Reading the interface of a minibinder and a DUF1893 protein

The starting design is a helical minibinder of 80 residues that rests its first two helices, and the loop between them, against a DUF1893 domain-containing protein from an Armatimonadota bacterium. All structures and binding changes here are computed predictions, and none has been confirmed by measurement.

Target sequence: MQSAVEPSDVELARAERERRKLRLAIVRDGQLLVTGERGGVADLLEALRRPEVDLAGASLSDRVVGRAAAMLARCAGIAAVQAGVLSEPAAEALAAGGIAYSAERRVPRILNRTGDDLCPLERLSLEQSDPQECRRAVEAFVAAMASRPPSSEPSV

Starting binder sequence: DEEEEEFEEFLRELFEAKKNAEEKGFNPENVFYLYLVDFTKEELEEFLEFVEERIESLGEEAREFFEIIAEIVREFLRQQ

Folding the sequences together gives this model.
Amino acid sequence: MQSAVEPSDVELARAERERRKLRLAIVRDGQLLVTGERGGVADLLEALRRPEVDLAGASLSDRVVGRAAAMLARCAGIAAVQAGVLSEPAAEALAAGGIAYSAERRVPRILNRTGDDLCPLERLSLEQSDPQECRRAVEAFVAAMASRPPSSEPSV
Amino acid sequence: DEEEEEFEEFLRELFEAKKNAEEKGFNPENVFYLYLVDFTKEELEEFLEFVEERIESLGEEAREFFEIIAEIVREFLRQQ
């Protein structure tokens, strides 16, 4: 089926993410600004740190959007999010930031893959109401994880 | 073969995650969605076929769970 109108930035971000088999894609004004293949928030956090990358008004597509990713999207000034899996706390954070969103699946919380606890970033982000403070907590967590002995699966 | 052994291991891991989730009061289906987003359509079709071929040989608790997983995969594939 073909649309009679040009795809929105969020539709393009989803299409590019799927076509390229990425975890993350960010589009603004029809141009792909950021791609990511890493799990969690690593690629989004890296994009936020680059002074030459302006994400304000961009649209984001990600396989999994938990509350940490949602709060980072607010810090970035993202206008729209499409998610494969979206947690309810993430949806609340996006709505509070005025960010339009859609999801293929809604879940109450992002769990870890062994099922016995929340994803650590989800748990951490639930304690943070301010997006900038949440970003700082996420940055601290990621930095702490980078100093651990290496493993093929850093989270359970 | 090696592919079948890998799927058998995945079913065991997923069933263990199901038990862990239930012990903590979580919905075990929510763990599966995290794996689902990492599969290609072709991989999901192969996984579904593998599950359907074995579902009657599973114990009752596992059969009930994997019937739910199979339906999740079928619904996801219909949306593609």

The binder's first helix lies along the target loop from Thr114 to Asp116, and its Phe26 touches the target's Leu111, Asp117 and Leu118. Its second helix crosses the target's Val107, Leu111 and Val64, then places Asp38 among three target arginines, Arg23, Arg63 and Arg113. Each mutant carries substitutions in the binder and is compared with the parent, the best design up to that point.

Y33L changes a second-helix tyrosine that lies against the target's Arg105 and Val107. Is binding stronger or weaker? Prediction: neither; about equal. Leucine keeps the Arg105 contact and loses Val107, which suggests that a smaller nonpolar group can stand in for the ring. The parent stays.

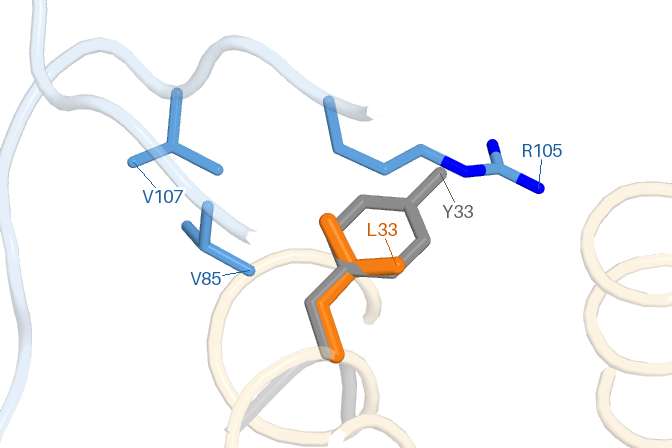
Y33L beside target Val85, Arg105 and Val107, with the old side chain gray, the new one orange and target residues blue. Dashes in these pictures mark polar contacts in a single prediction; some don't hold up in repeat predictions, and the text doesn't count them.

A21S/L34Q/Y35E/D38Q alters four contacts. Ala21 meets the target's Gly115, Leu34 touches its Val64 and Leu111, Tyr35 hydrogen-bonds to its Arg113 backbone, and Asp38 pairs with the three arginines. What is the effect on binding? Prediction: strongly negative. Ser21 and Gln34 find hydrogen bonds to the target backbone, but Glu35 has no lasting contact and Gln38 cannot keep the salt bridges. Any of the four could contribute.

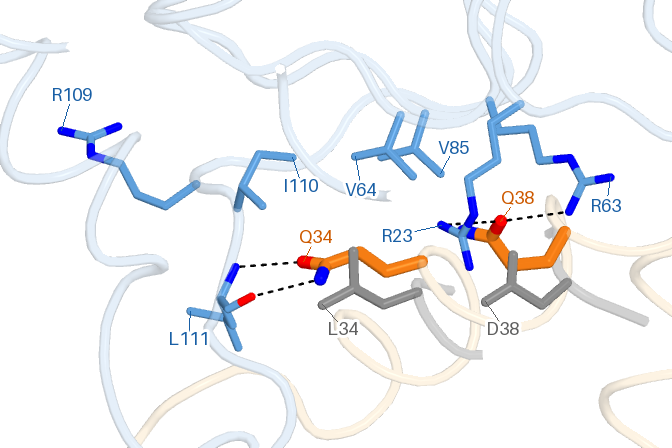
L34Q and D38Q among target Arg23, Arg63, Val64, Ile110 and Leu111.

A21L/F26Y/V31I/Y35E changes Ala21 and Tyr35 along with Phe26 and Val31, which both touch the target's Leu111. Does this mutant retain, exceed or fall short of the parent's binding? Prediction: it falls far short. No reliable bound arrangement emerges, so there are no new contacts to read. Y35E is the one substitution shared with the previous mutant.

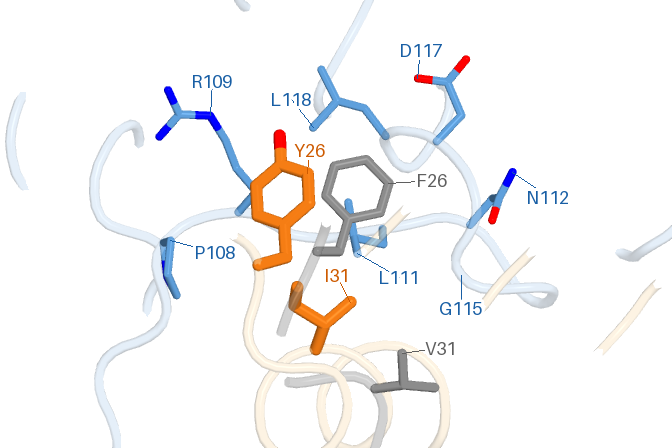
F26Y and V31I near target Leu111, Gly115, Asp117 and Leu118.

Y35E alone puts an acid in place of the ring that lies against the target's Arg113 and bonds to its backbone. Does recognition improve? Prediction: no, it worsens greatly. Glu35 does form a salt bridge with Arg113, but the packing and backbone bond disappear, and the binder's Val31 loses its contacts. An exposed charge pair is probably a poor trade for the tyrosine's close fit. This substitution could account for both preceding losses.

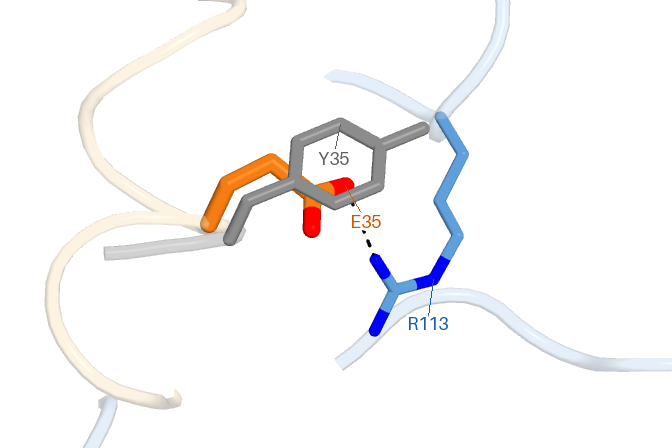
Y35E next to target Arg113.

N30T replaces a second-helix asparagine touching the target's Val107. Is binding stronger or weaker? Prediction: stronger. Thr30 reaches both Val107 and Leu111 on the target, and its methyl group probably suits this nonpolar patch better than an amide does. Elsewhere, the binder's Glu13 gains a salt bridge with target Arg113, while Val31 loosens its contacts. This mutant becomes the parent.

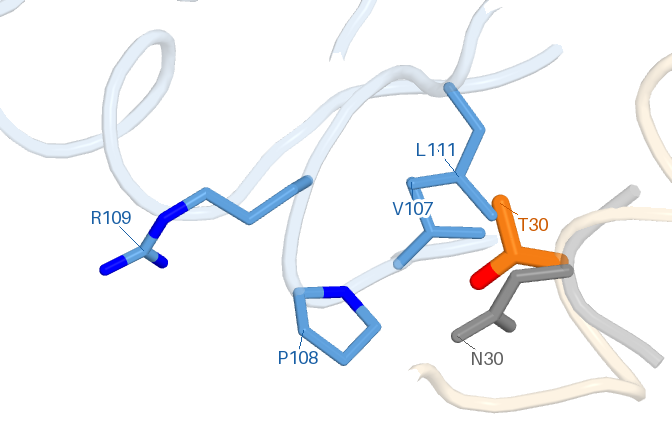
N30T beside target Val107, Pro108, Arg109 and Leu111.

V31W/Q79K changes two lightly engaged residues: Val31 grazes the target's Leu111 and Gly115, and Gln79, in the fourth helix, grazes its Glu104 and Arg105. What does the pair do to binding? Prediction: the effect is strongly negative. The model cannot place the binder with confidence. Tryptophan may be too bulky beside the target loop, though its effect is not separated from the lysine's.

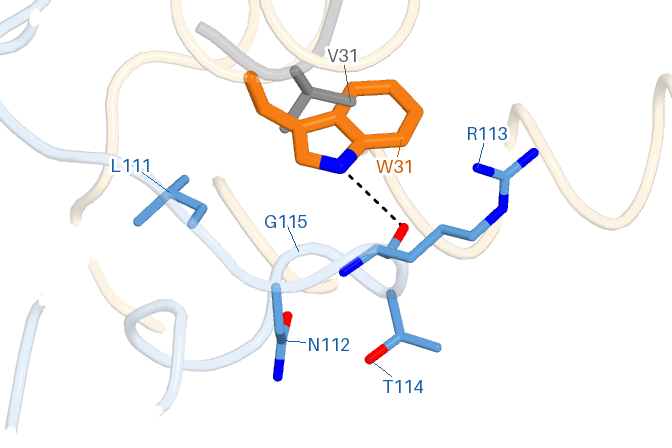
V31W beside the target loop from Leu111 to Gly115.

E75N removes the charge from a fourth-helix glutamate that only brushes the target's Arg105. Does the mutant match, exceed or fall short of the parent's binding? Prediction: it falls short. Asn75 makes no persistent contact. The longer, acidic side chain may help by attracting the arginine, even without a stable salt bridge.

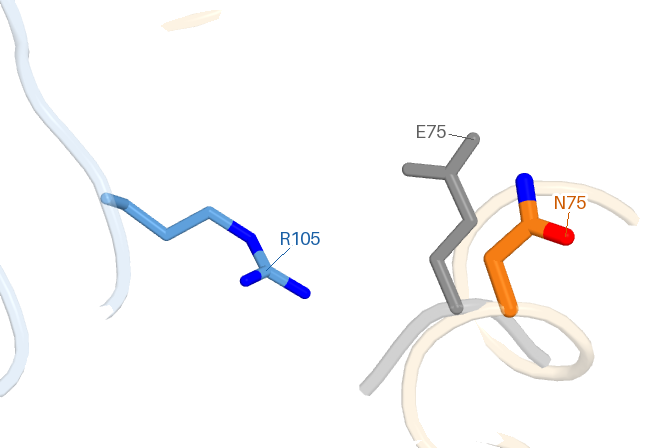
E75N near target Arg105.

Y33K puts lysine where tyrosine rests on the target's Arg105 and Val107. Is the target recognized better? Prediction: no, much worse. The complex has no dependable pose. Since leucine is tolerated here, losing the ring is an unlikely explanation, and a positive charge beside Arg105 is a more plausible one.

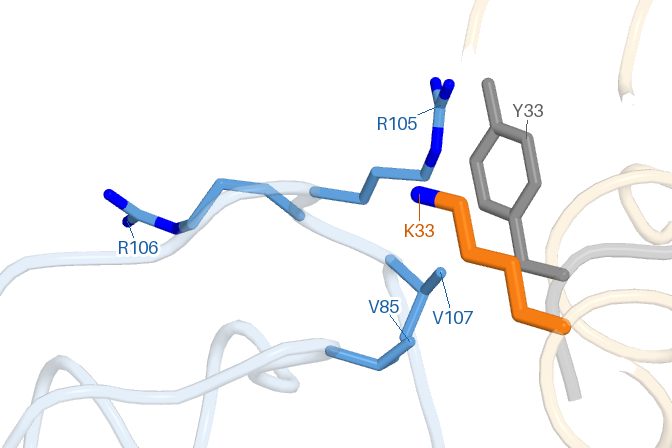
Y33K overlaid on the parent's pose, near target Val85, Arg105 and Val107.

Q79D places an acid where glutamine skims the target's Glu104 and Arg105. Stronger binding, or weaker? Prediction: neither; about the same. Asp79 forms a salt bridge with Arg105, but its benefit may be offset by the cost of shedding water or by the nearby Glu104. The N30T design remains the parent.

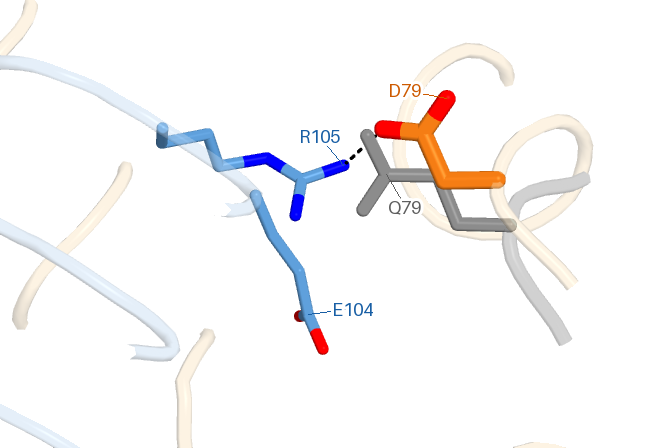
Q79D beside target Glu104 and Arg105.

E42K reverses the charge of a third-helix residue in faint contact with the target's Lys21. What is the effect on binding? Prediction: neutral. Lys42 has no regular partner on the target and can probably turn toward water. The substitution is not kept.

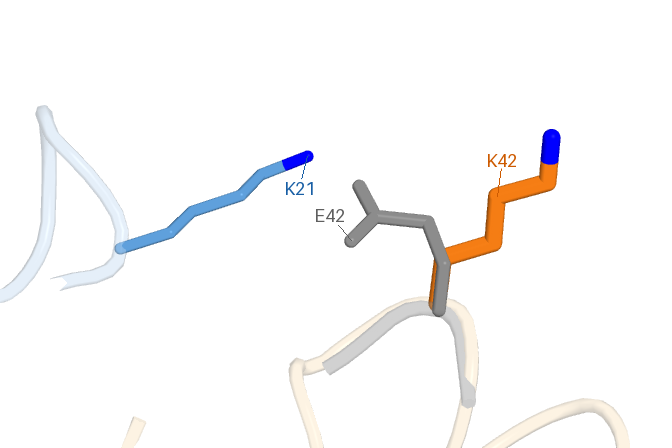
E42K near target Lys21.

V31I/D38L enlarges the valine near the target's Leu111 and Gly115 and replaces the aspartate that, in this parent, forms salt bridges with target Arg23 and Arg63. Is the parent's binding retained, exceeded or not reached? Prediction: it is exceeded. Ile31 settles against Leu111 and Gly115, Leu38 lies against both arginines, and the binder's Val37 and Phe39 gain backbone hydrogen bonds to Arg63. Arginine has a hydrocarbon stem as well as a charged tip, which may explain why leucine fits. The credit cannot be divided, and both substitutions pass into the new parent.

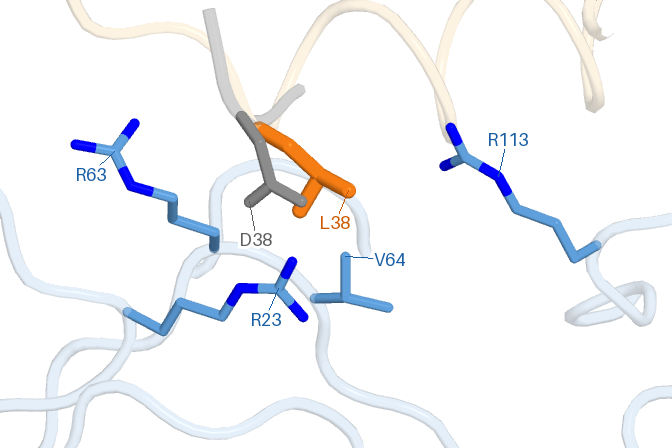
D38L among target Arg23, Arg63, Val64 and Arg113.

F10T/N20I changes the first helix, where Phe10 lightly touches the target's Arg113, and Asn20 bonds to its Thr114 backbone and rests on its Asp116. Does this improve recognition? Prediction: no, recognition is far poorer. No convincing complex is found. Isoleucine's side chain cannot supply the hydrogen bond, and losing the large Phe10 might disturb the binder's own packing, so either could be responsible.

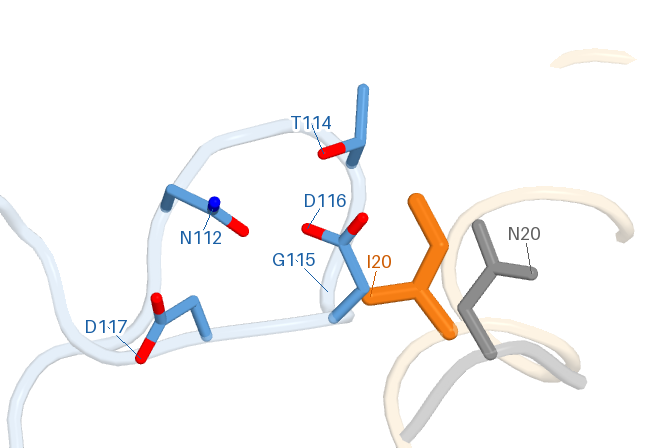
N20I overlaid on the parent's pose, beside target Thr114, Gly115 and Asp116.

E13K/Y35F alters two partners of the target's Arg113: Glu13 forms a salt bridge with it, and Tyr35 packs against it and bonds to its backbone. Is binding stronger or weaker? Prediction: much weaker. The binder's placement becomes uncertain. Lys13 could repel the arginine, while Phe35 keeps the ring but lacks the hydroxyl for hydrogen bonding. The two effects cannot be told apart.

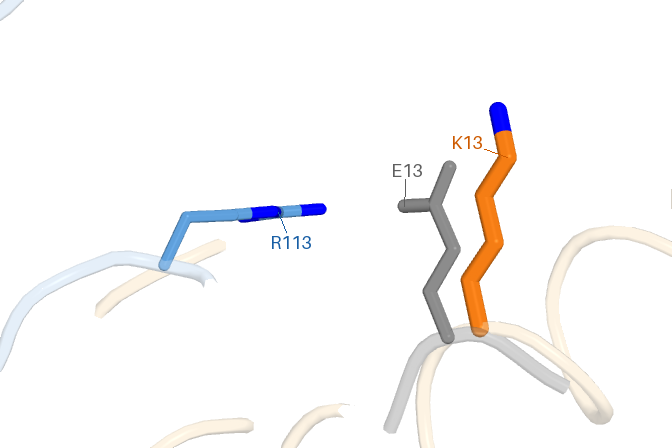
E13K overlaid on the parent's pose, next to target Arg113.

E13D/A21S/Y33H/L38H spans the interface. On the target, Glu13 pairs with Arg113, Ala21 bonds backbone to backbone with Gly115, Tyr33 touches Arg105, and Leu38 touches Arg23 and Arg63. What is the effect on binding? Prediction: sharply negative. Without a trustworthy pose, contacts cannot explain the loss. Polar histidines may cover the arginine stems poorly, but that is only one possibility among four changes.

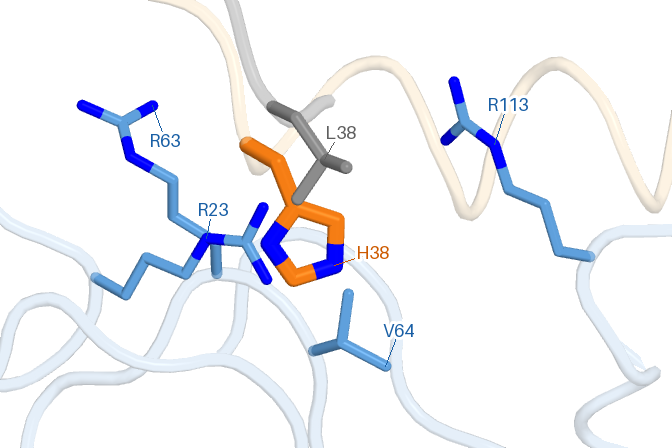
L38H overlaid on the parent's pose, among target Arg23, Arg63, Val64 and Arg113.

Y33L/L34Q/K41Y/F47L changes Tyr33, on the target's Arg105, and Leu34, on its Val64, Val85, Ile110 and Leu111, plus two third-helix residues with no lasting target contact. Does the mutant keep, exceed or fall short of the parent's binding? Prediction: it exceeds it. Tyr41 hydrogen-bonds to the target's Arg14 and Glu104 and also engages its Glu18, while the binder's Phe76 and Gln79 now rest on Glu104. Gln34 trades some packing for a bond to the target's Leu111 backbone, Leu33 stays on Arg105, and Leu47 remains out of contact.

The wider footprint around Tyr41 is an appealing explanation, but no mutant isolates it. Notice that L34Q also appeared in a much poorer mutant, so a substitution cannot be judged by its group's result alone. All four enter the new parent.

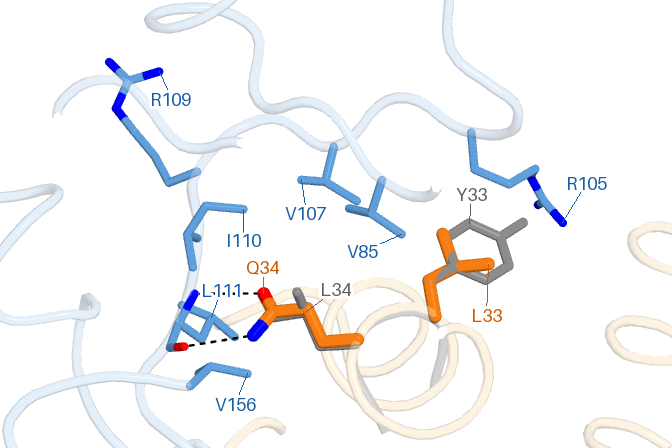
L34Q and Y33L near target Val85, Arg105, Val107, Ile110 and Leu111.

E13M replaces the glutamate paired with the target's Arg113 by an uncharged side chain. Does recognition improve? Prediction: no; it is essentially unaffected. Met13 makes no sustained contact, and the binder's Tyr41 loses some hydrogen bonds. The salt bridge seems dispensable here, so the E13K/Y35F loss more likely reflects the added positive charge, the missing hydroxyl, or both. The parent is unchanged.

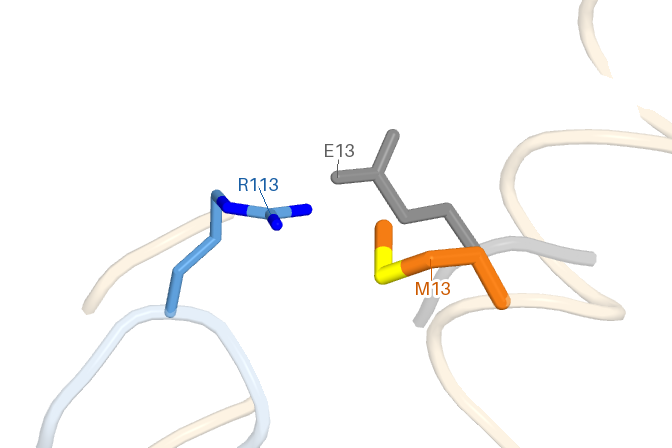
E13M next to target Arg113.

A17V/Q79K changes Ala17, which touches the target's Thr114, and Gln79, which now rests on its Glu104 and makes a backbone bond with its Arg14. Is binding stronger or weaker? Prediction: neither; roughly equal. Both keep their contacts, and Lys79 adds a bond to the Glu104 backbone, but the binder's Ala21 loses its bond to target Gly115. Gains and losses may cancel, and neither substitution is kept. Lysine's tolerance here points toward tryptophan as the problem in V31W/Q79K, although the parents differ.

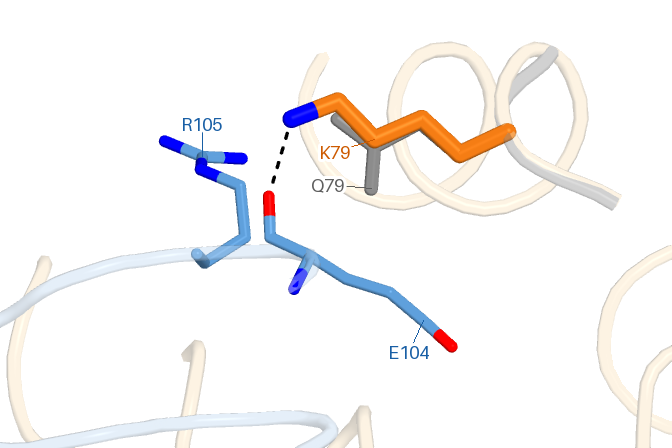
Q79K beside target Glu104 and Arg105.

I72T puts a smaller, more polar residue at a fourth-helix position that just reaches the target's Arg105. What is the effect on binding? Prediction: neutral. Thr72 touches the arginine just as lightly, suggesting that this position contributes little. The parent stays.

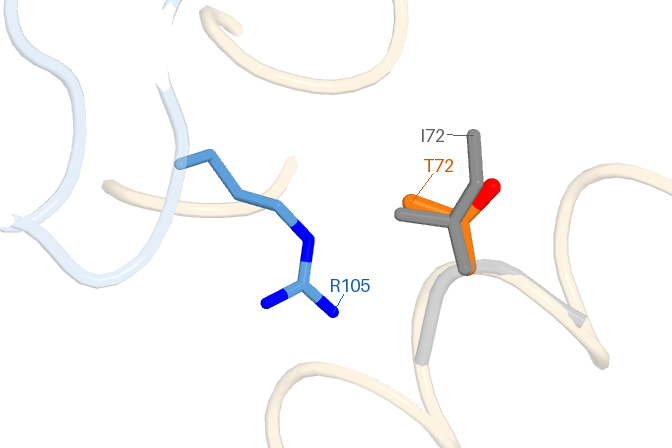
I72T near target Arg105.

The best design overall is therefore the parent carrying N30T/V31I/Y33L/L34Q/D38L/K41Y/F47L. It is predicted to bind far better than the starting design, with a confidently modelled interface.

Final binder sequence: DEEEEEFEEFLRELFEAKKNAEEKGFNPETIFLQYLVLFTYEELEELLEFVEERIESLGEEAREFFEIIAEIVREFLRQQ

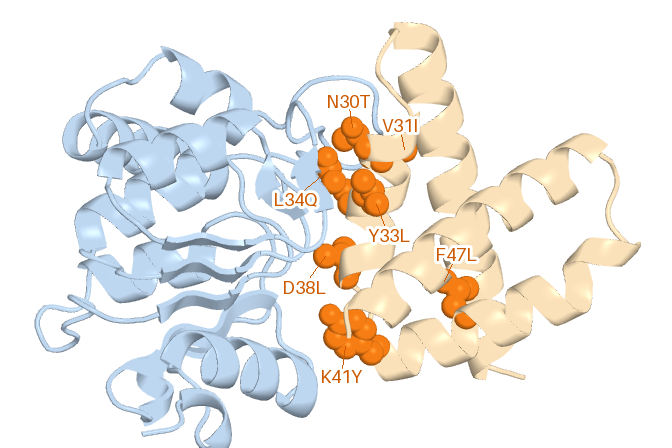
The final complex, with the target pale blue, the binder pale orange and side chains that differ from the start as orange spheres.

The predictions favor a binder that combines close packing with hydrogen bonds to the target's loop backbone. The clearest evidence from single substitutions supports Tyr35 at the target's Arg113, Thr30 on its Val107 and Leu111, and tyrosine or leucine at binder position 33 and glutamate at 75, both by its Arg105. The binder's Asn20, Ala21 and Phe26 hold the stretch from target Leu111 to Asp117, though none is tested alone. Combined substitutions support a moderate-sized nonpolar Ile31, Leu38 against target Arg23 and Arg63, Gln34 at the target's Leu111 backbone, and Tyr41 reaching its Arg14, Glu18 and Glu104. Binder positions 42, 72 and 79 appear tolerant, as does methionine at 13.

The predictions disfavor glutamate at binder position 35, lysine at 33, asparagine at 75 and, less certainly, tryptophan at 31. Although this surface is rich in arginine, adding an acid to make a salt bridge brings no predicted gain at either 35 or 79. Fitting against those arginines and bonding to the neighboring backbone appears to be the better route.